Target, an EfeO-type cupredoxin-like domain-containing protein from Bacteria candidate phyla: MNNQEGTIIEISGFKYNPSQLTVKPGETITVINNDLVGHTLTNDSGLFDTGLISNKNKVTFTAPENPGEYPFHCTPHPFMKGALTVQ

Starting nanobody (VHH): EVQLVESGGGLVQAGGSLRLSCAASGFIFSLNSMYWYRQAPGKEREWVAAIIPRGETIYADSVKGRFTISRDNSKNTVYLQMNSLKPEDTAVYYCNVVILLPGGRFETYWGQGTQVTVSS

The predicted pose of the binder on its target:
Amino acid sequence: MNNQEGTIIEISGFKYNPSQLTVKPGETITVINNDLVGHTLTNDSGLFDTGLISNKNKVTFTAPENPGEYPFHCTPHPFMKGALTVQ
Amino acid sequence: EVQLVESGGGLVQAGGSLRLSCAASGFIFSLNSMYWYRQAPGKEREWVAAIIPRGETIYADSVKGRFTISRDNSKNTVYLQMNSLKPEDTAVYYCNVVILLPGGRFETYWGQGTQVTVSS
């Protein structure tokens, strides 16, 4: 439902916002880090990984082509969790 | 050698308070985020709270407004003030640090834990 840009995930307070989201295959996803501490968005199975996103920076990645659920976490902060549903 | 030693656990009635301490050594305490986790019998260990070097604090939803994490860099100690305790807070509480290494690797250290038991 993004009329101007692709899907955006914001990181703040050691949380992904949103932490659960549904996207189309191949959709571009932008991850923005609003925390002073660096974070990653890393798929639990290694299929995508933003690498370290420093304060006030953003990174994009492409959603997998195969439909399914793709849980993700922050590598240095594994209690930060979310899931990407591709359908 | 990194060491984390928790203390301050005990038996307390519901609605009561406890203050946990974690004495840390073997790393540069003031430069590292510190974490509290807990583990109830038969359950997975769950994150409770975090404090970053600059003092910002973050809490799991289940403890917000009741628990306060703090640190004293002069004593290499992190604290967890637990107020309005509930039977559901009964668990072993663990102090934790994650130390970033070159090459994107991490070392994770845990204390031995301290038991908190909240009776109804």

The target site was mostly loops (G13, F14, D35 to G38, L52 and T75 to F79), with K15 and T40 on strands. Nanobody residues are numbered sequentially. At the start, the binder's Y35 in CDR1 lay against target H77 and F79, and framework W47 against F79. CDR2 covered target F14, L36 and V37, while CDR3 reached T75 and P76. All structures and binding effects here, however believable, were computed and not measured.

The first design swapped I52M and E56Q in CDR2, where I52 had packed on target F14 and V37 and E56 had grazed L36. Predicted affinity was lower. No reliable pose emerged, and neither swap could be blamed alone.

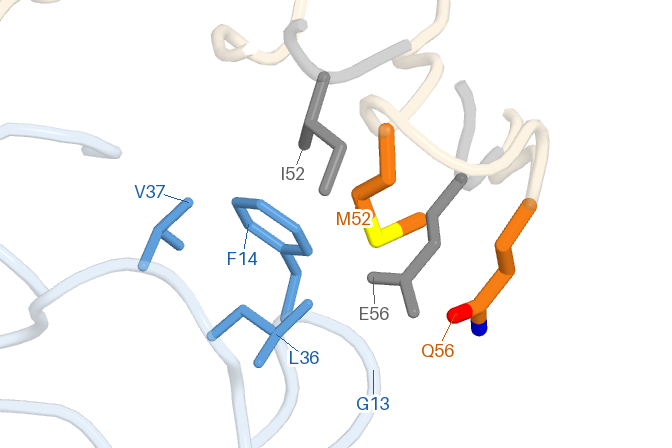
I52M and E56Q near target F14, L36 and V37, with old side chains gray, new ones orange and target residues blue. Dashes in these pictures mark polar contacts in a single prediction; the discussion ignores those that don't recur across predictions.

Y35E, I58H and F106Y replaced residues lying against target H77 and F79, F14, and T75 and P76, respectively. This was expected to be a weaker binder, and its placement was uncertain. Added charge and polarity may have suited these largely hydrophobic surfaces poorly.

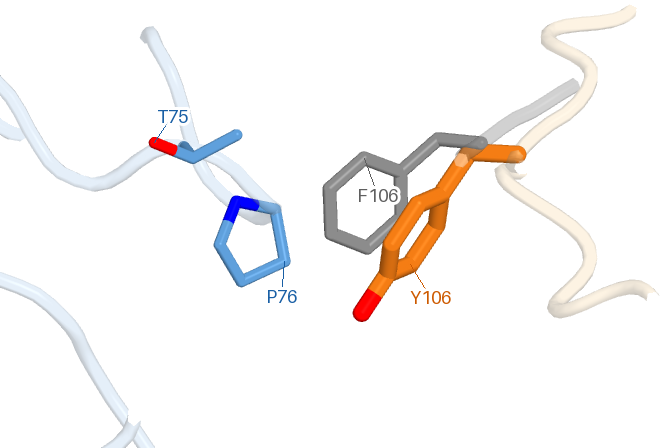
F106Y by target T75 and P76, laid onto the earlier pose.

F106W alone enlarged the CDR3 ring resting on target T75 and P76. The swap was computed to be unfavorable. Without a dependable pose, there were no contacts to explain why.

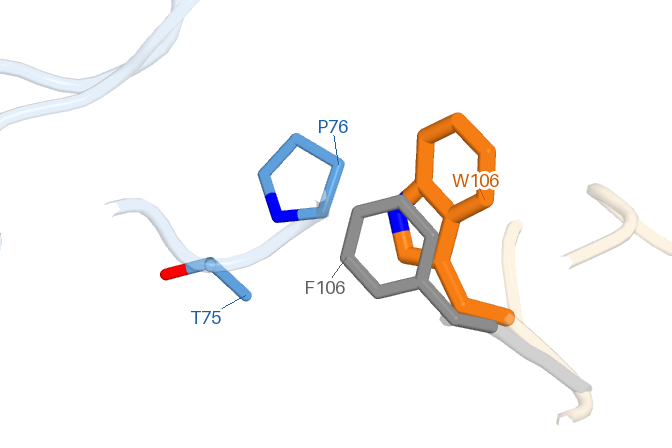
F106W by target T75 and P76, superposed on the earlier pose.

I52Y and I58V changed two isoleucines that touched target F14, with I52 also reaching V37. The result was a predicted gain, and both swaps were kept. Y52 packed on target F14, D35 and L36 and hydrogen-bonded to D35, while V58 only brushed G13 and F14. Tyrosine offers a ring for hydrophobic neighbors and a hydroxyl for an aspartate, which probably helped, though the swaps were not separated.

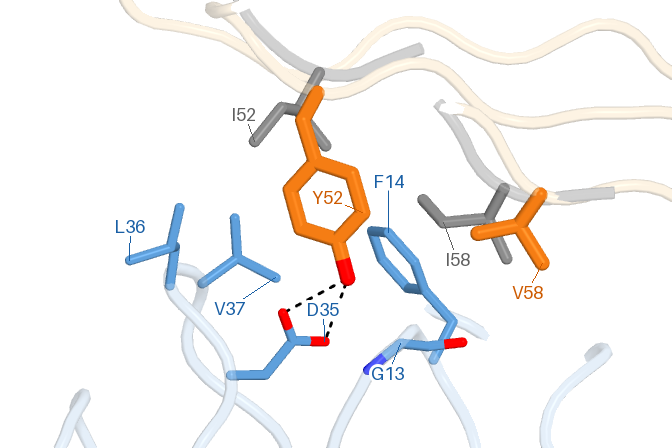
I52Y and I58V among target G13, F14, D35, L36 and V37.

Next came S33L, V58L and F106H. S33 had skimmed target F14 and V37, V58 had skimmed G13 and F14, and F106 had sat on T75 and P76. Predicted affinity was far lower than for the best design so far, with no settled pose. Crowding by the leucines or the more polar histidine could have been responsible.

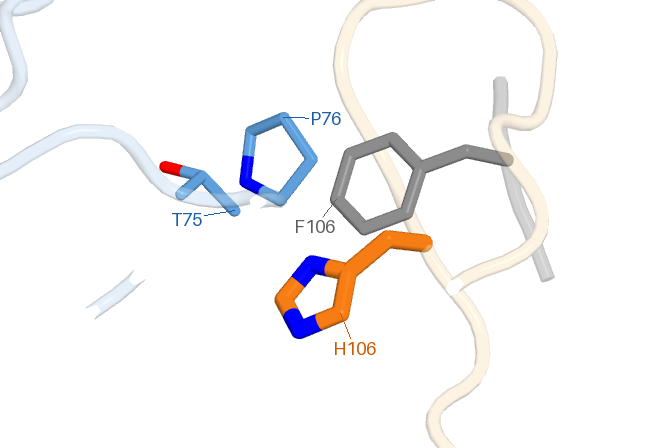
F106H beside target T75 and P76.

R54G, R105L and F106W removed two arginines that by then had no steady target contact and enlarged the ring on target T75 and P76. This design was more likely to bind, by the model, and all three swaps were carried forward. G54 and L105 made no lasting contact, but W106 extended to target T40 and L52. Its broader ring plausibly contributed. Since F106W had been a predicted loss in the starting nanobody, its value seemed to depend on the other swaps.

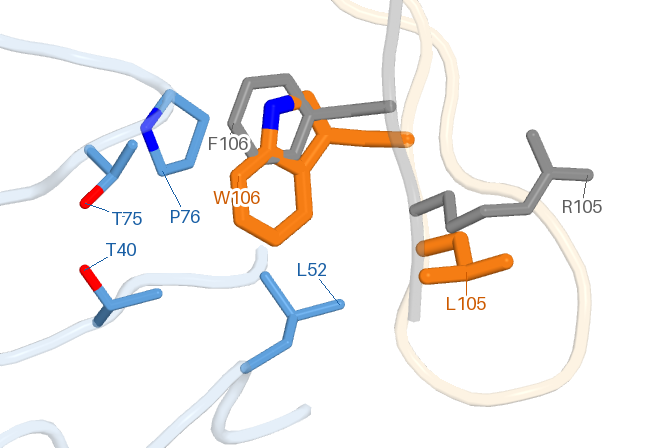
F106W and R105L with target T40, L52, T75 and P76.

Y35S, Y52S and L100G shrank three side chains. At this stage Y35 packed on target F14 and H77 and hydrogen-bonded to H77, Y52 spanned F14 and D35 to V37, and L100 in CDR3 touched target L52. Predicted affinity was lower. S35 barely reached target F79, S52 kept only F14, and G100 lost contact. The pose shifted, bringing binder S33, A50 and P53 onto target F14, F79 and V37, respectively, which apparently did not make up for the lost packing and hydrogen bonds.

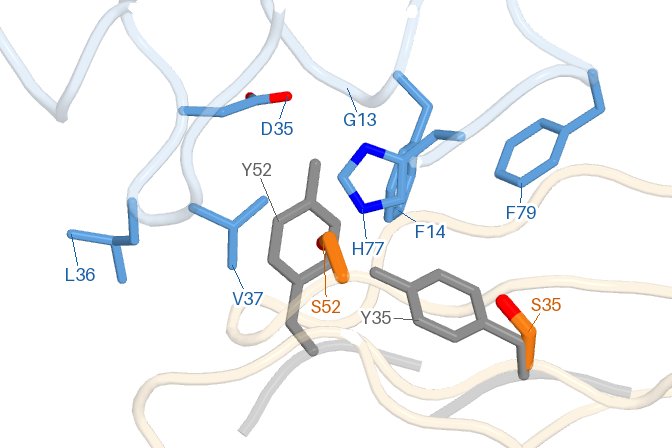
Y52S and Y35S near target F14, D35, H77 and F79.

S33I, Y35I and Y52A altered the serine grazing target V37 and the tyrosines bonded to target H77 and D35. The outcome was a large predicted loss, with no trustworthy pose. None of the new side chains could supply those hydrogen bonds, a possible cause.

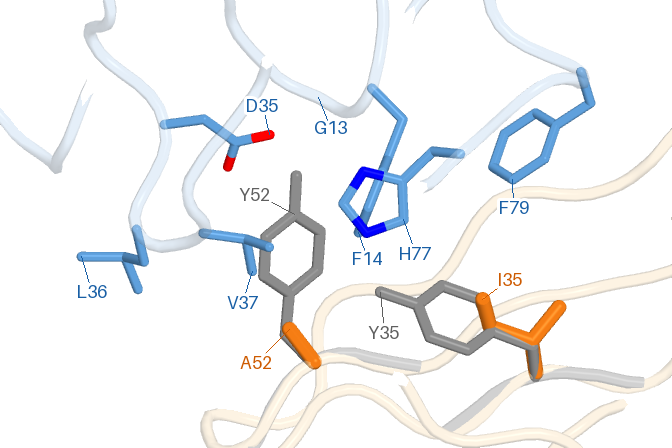
Y52A and Y35I near target F14, D35 and H77, placed on the earlier pose.

V58N changed a residue only lightly touching target G13 and F14. By the model, this design was much less likely to bind, and it could not be placed with confidence. So light a contact did not explain so large an effect, although an amide may be a poor neighbor for a phenyl ring.

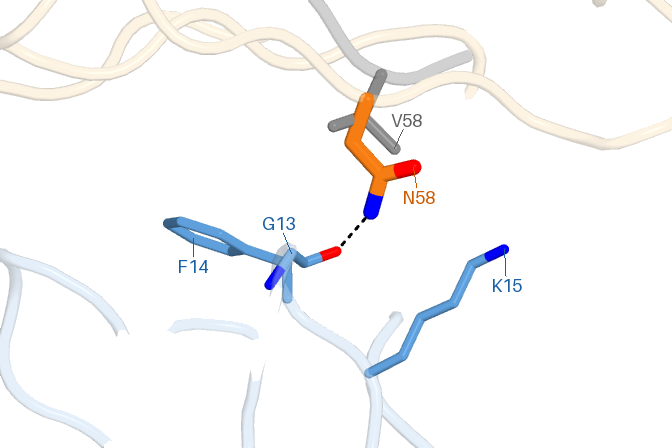
V58N beside target G13, F14 and K15.

Y52N replaced the ring that spanned target F14, L36 and V37 and bonded to D35. It was computed to be highly unfavorable. N52 kept only F14, presumably being too short to stand in for tyrosine. Binder S33 and P53 gained contact with target F14 and V37, but binder E56 came near the like-charged D35. Binder L100 also lost target L52, and W106 lost T40.

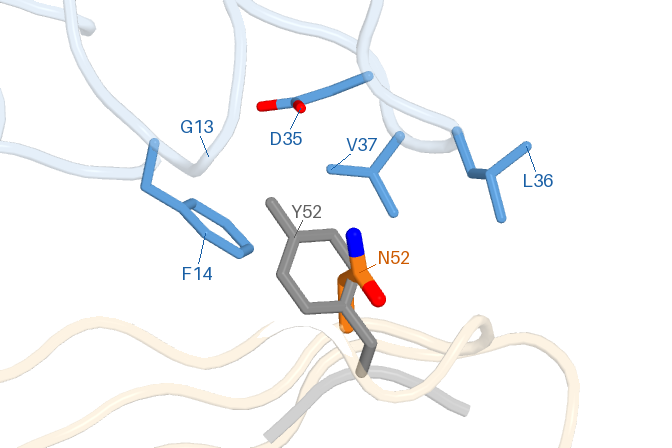
Y52N with target F14, D35, L36 and V37.

Y35N, V98N and W106F changed the residues on target F14 and H77, on P76, and on T40, L52, T75 and P76, respectively. A much weaker binder was expected, and no clear pose formed. All three swaps reduced nonpolar surface, which may have mattered around the target's proline.

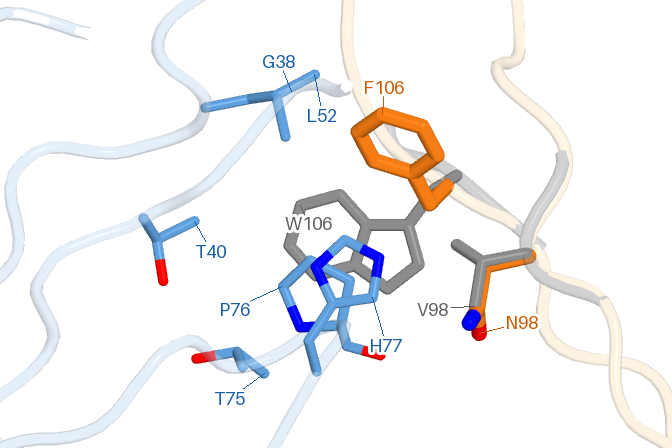
W106F and V98N near target T40, L52, T75 and P76, overlaid on the earlier pose.

Y52M and W106F replaced the tyrosine bonded to target D35 and the tryptophan stretching from T75 and P76 to T40 and L52. Predicted affinity was much lower, and the pose was unresolved. Keeping both positions hydrophobic was seemingly not enough.

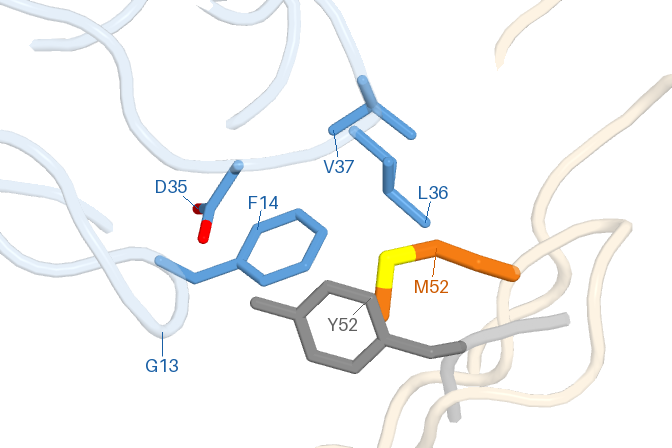
Y52M near target F14, D35, L36 and V37.

Y52L, on its own, changed the same contact with target F14 and D35 to V37. It gave a predicted loss. L52 of the binder touched only target F14, suggesting that leucine lacked both the reach and the hydroxyl needed here.

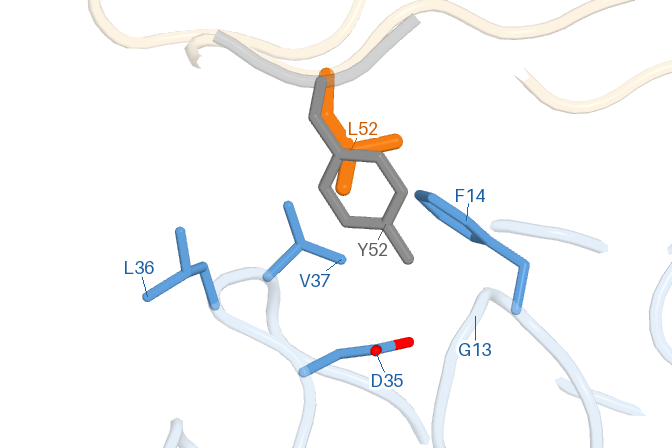
Y52L beside target F14, D35, L36 and V37.

S33Y, Y52V and V98K changed residues that grazed target V37, bonded to D35 and packed on P76, respectively. The set was computed to be strongly unfavorable and yielded no firm pose. Besides the missing tyrosine at 52, bulk at 33 or a charge against the proline may have hurt.

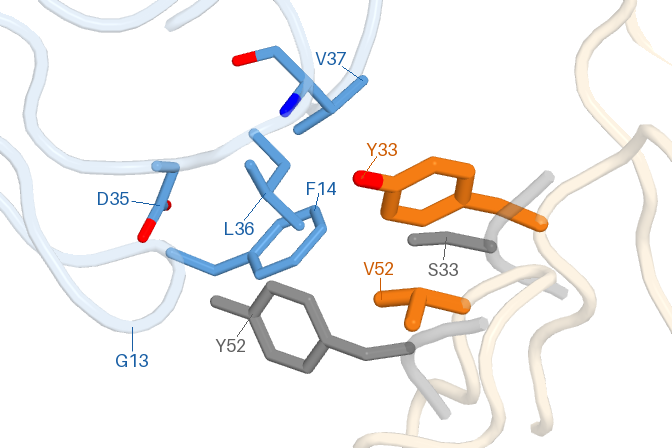
Y52V and S33Y near target F14, D35, L36 and V37.

V58I, V98I and W106F were conservative swaps at residues facing target G13 and F14, P76, and the patch of T40, L52, T75 and P76. The predicted loss was large. I58 packed on target G13 and F14 and I98 stayed on P76, but F106 reached only T75 and P76. Losing T40 and L52 was a likely cause, though the isoleucines could have contributed.

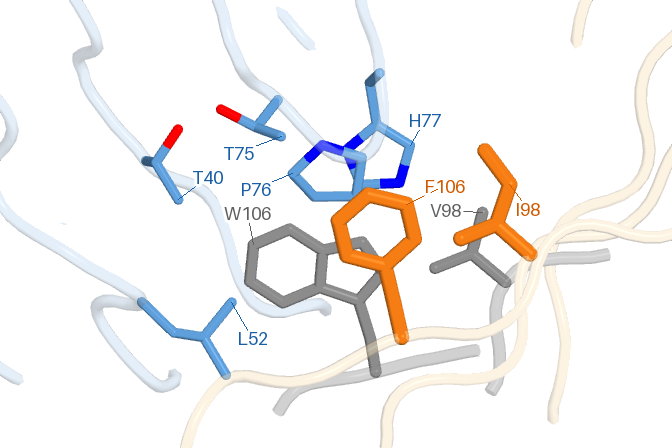
W106F and V98I with target T40, L52, T75, P76 and H77.

Y35F and Y52V changed the two tyrosines hydrogen-bonded to target H77 and D35. This design was far less likely to bind, by the model, and had no convincing pose. Both hydroxyls were gone, but so was the ring at 52, leaving the cost of Y35F unknown.

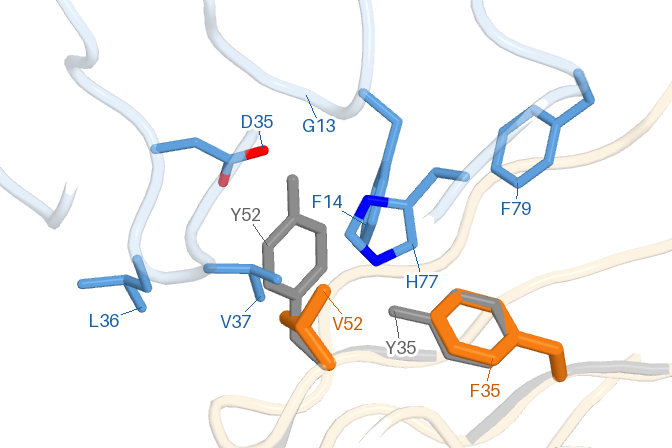
Y52V and Y35F near target F14, D35 and H77, set onto the earlier pose.

Y52M was then paired with L100Y, replacing the tyrosine on target F14 and D35 to V37 and the leucine on target L52. Predicted affinity was about unchanged, and the best design so far stood. M52 kept only F14, whereas Y100 packed on target V37, G38 and L52 and hydrogen-bonded to H77 and the G38 backbone. A gain at one position probably offset a loss at the other.

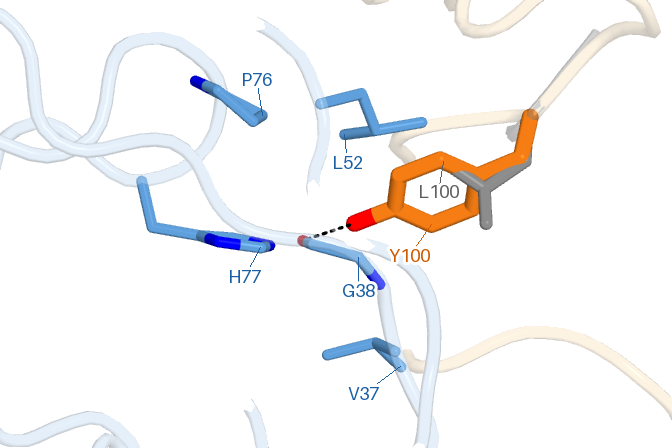
L100Y among target V37, G38, L52, P76 and H77.

L100Y was also made alone, changing the leucine on target L52 with binder Y52 left in place. This was expected to be a much stronger binder, and the swap was kept. Y100 again packed on target V37, G38 and L52 and bonded to H77 and the G38 backbone. Its ring and hydroxyl likely tied together target loops that leucine could not bridge. The contrast with the previous design also showed the predicted cost of Y52M.

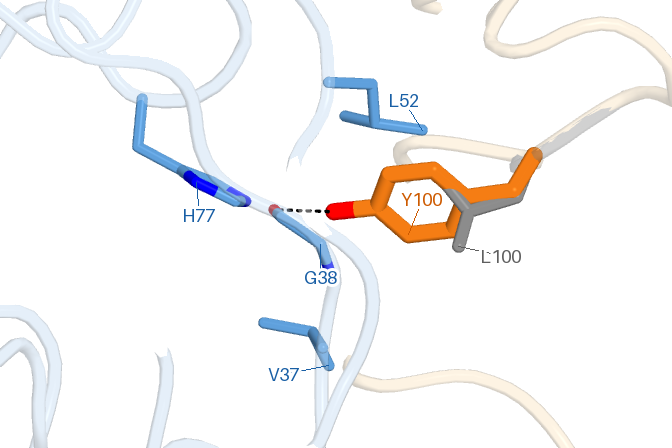
L100Y with target V37, G38, L52 and H77.

That design was the best overall, carrying I52Y, R54G, I58V, L100Y, R105L and F106W. It had a confidently modelled interface and far higher predicted affinity than the start.

Final nanobody: EVQLVESGGGLVQAGGSLRLSCAASGFIFSLNSMYWYRQAPGKEREWVAAIYPGGETVYADSVKGRFTISRDNSKNTVYLQMNSLKPEDTAVYYCNVVIYLPGGLWETYWGQGTQVTVSS

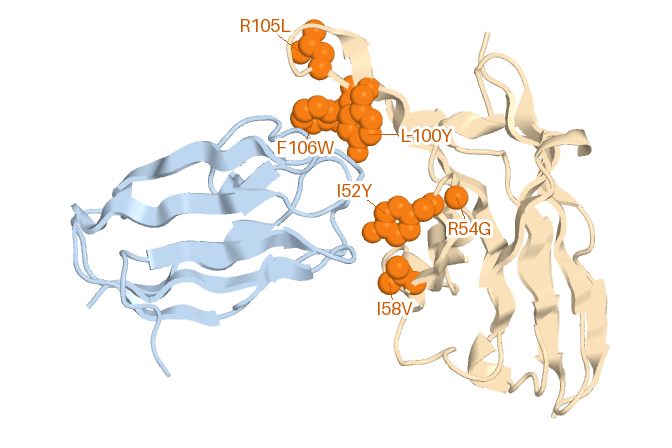
The whole final complex, with the target pale blue, the binder pale orange and side chains that differ from the start as orange spheres.

Against this target, the predictions favored large aromatic side chains that combine packing with hydrogen bonds. The clearest cases were binder Y52, on target F14 and L36 and bonded to D35, and binder Y100, on target V37 and L52 and bonded to H77 and the G38 backbone. Tryptophan at 106 covered target T40, L52, T75 and P76, though it was favored only alongside other swaps. Y35, bonded to target H77, belonged with this core, but was never changed alone.

Around these sat small nonpolar binder residues, with A50 and V58 on target F14 and V98 on P76, while framework Y37 and W47 covered target F79. Binder K64 lay near the like-charged target K15, an untested possible liability. The predictions argued against smaller or aliphatic replacements for Y52 and against asparagine at 58. With less certainty, since those swaps came in groups, they also disfavored bulk at 33, polar or charged residues at 98, replacing Y35, and returning W106 to phenylalanine.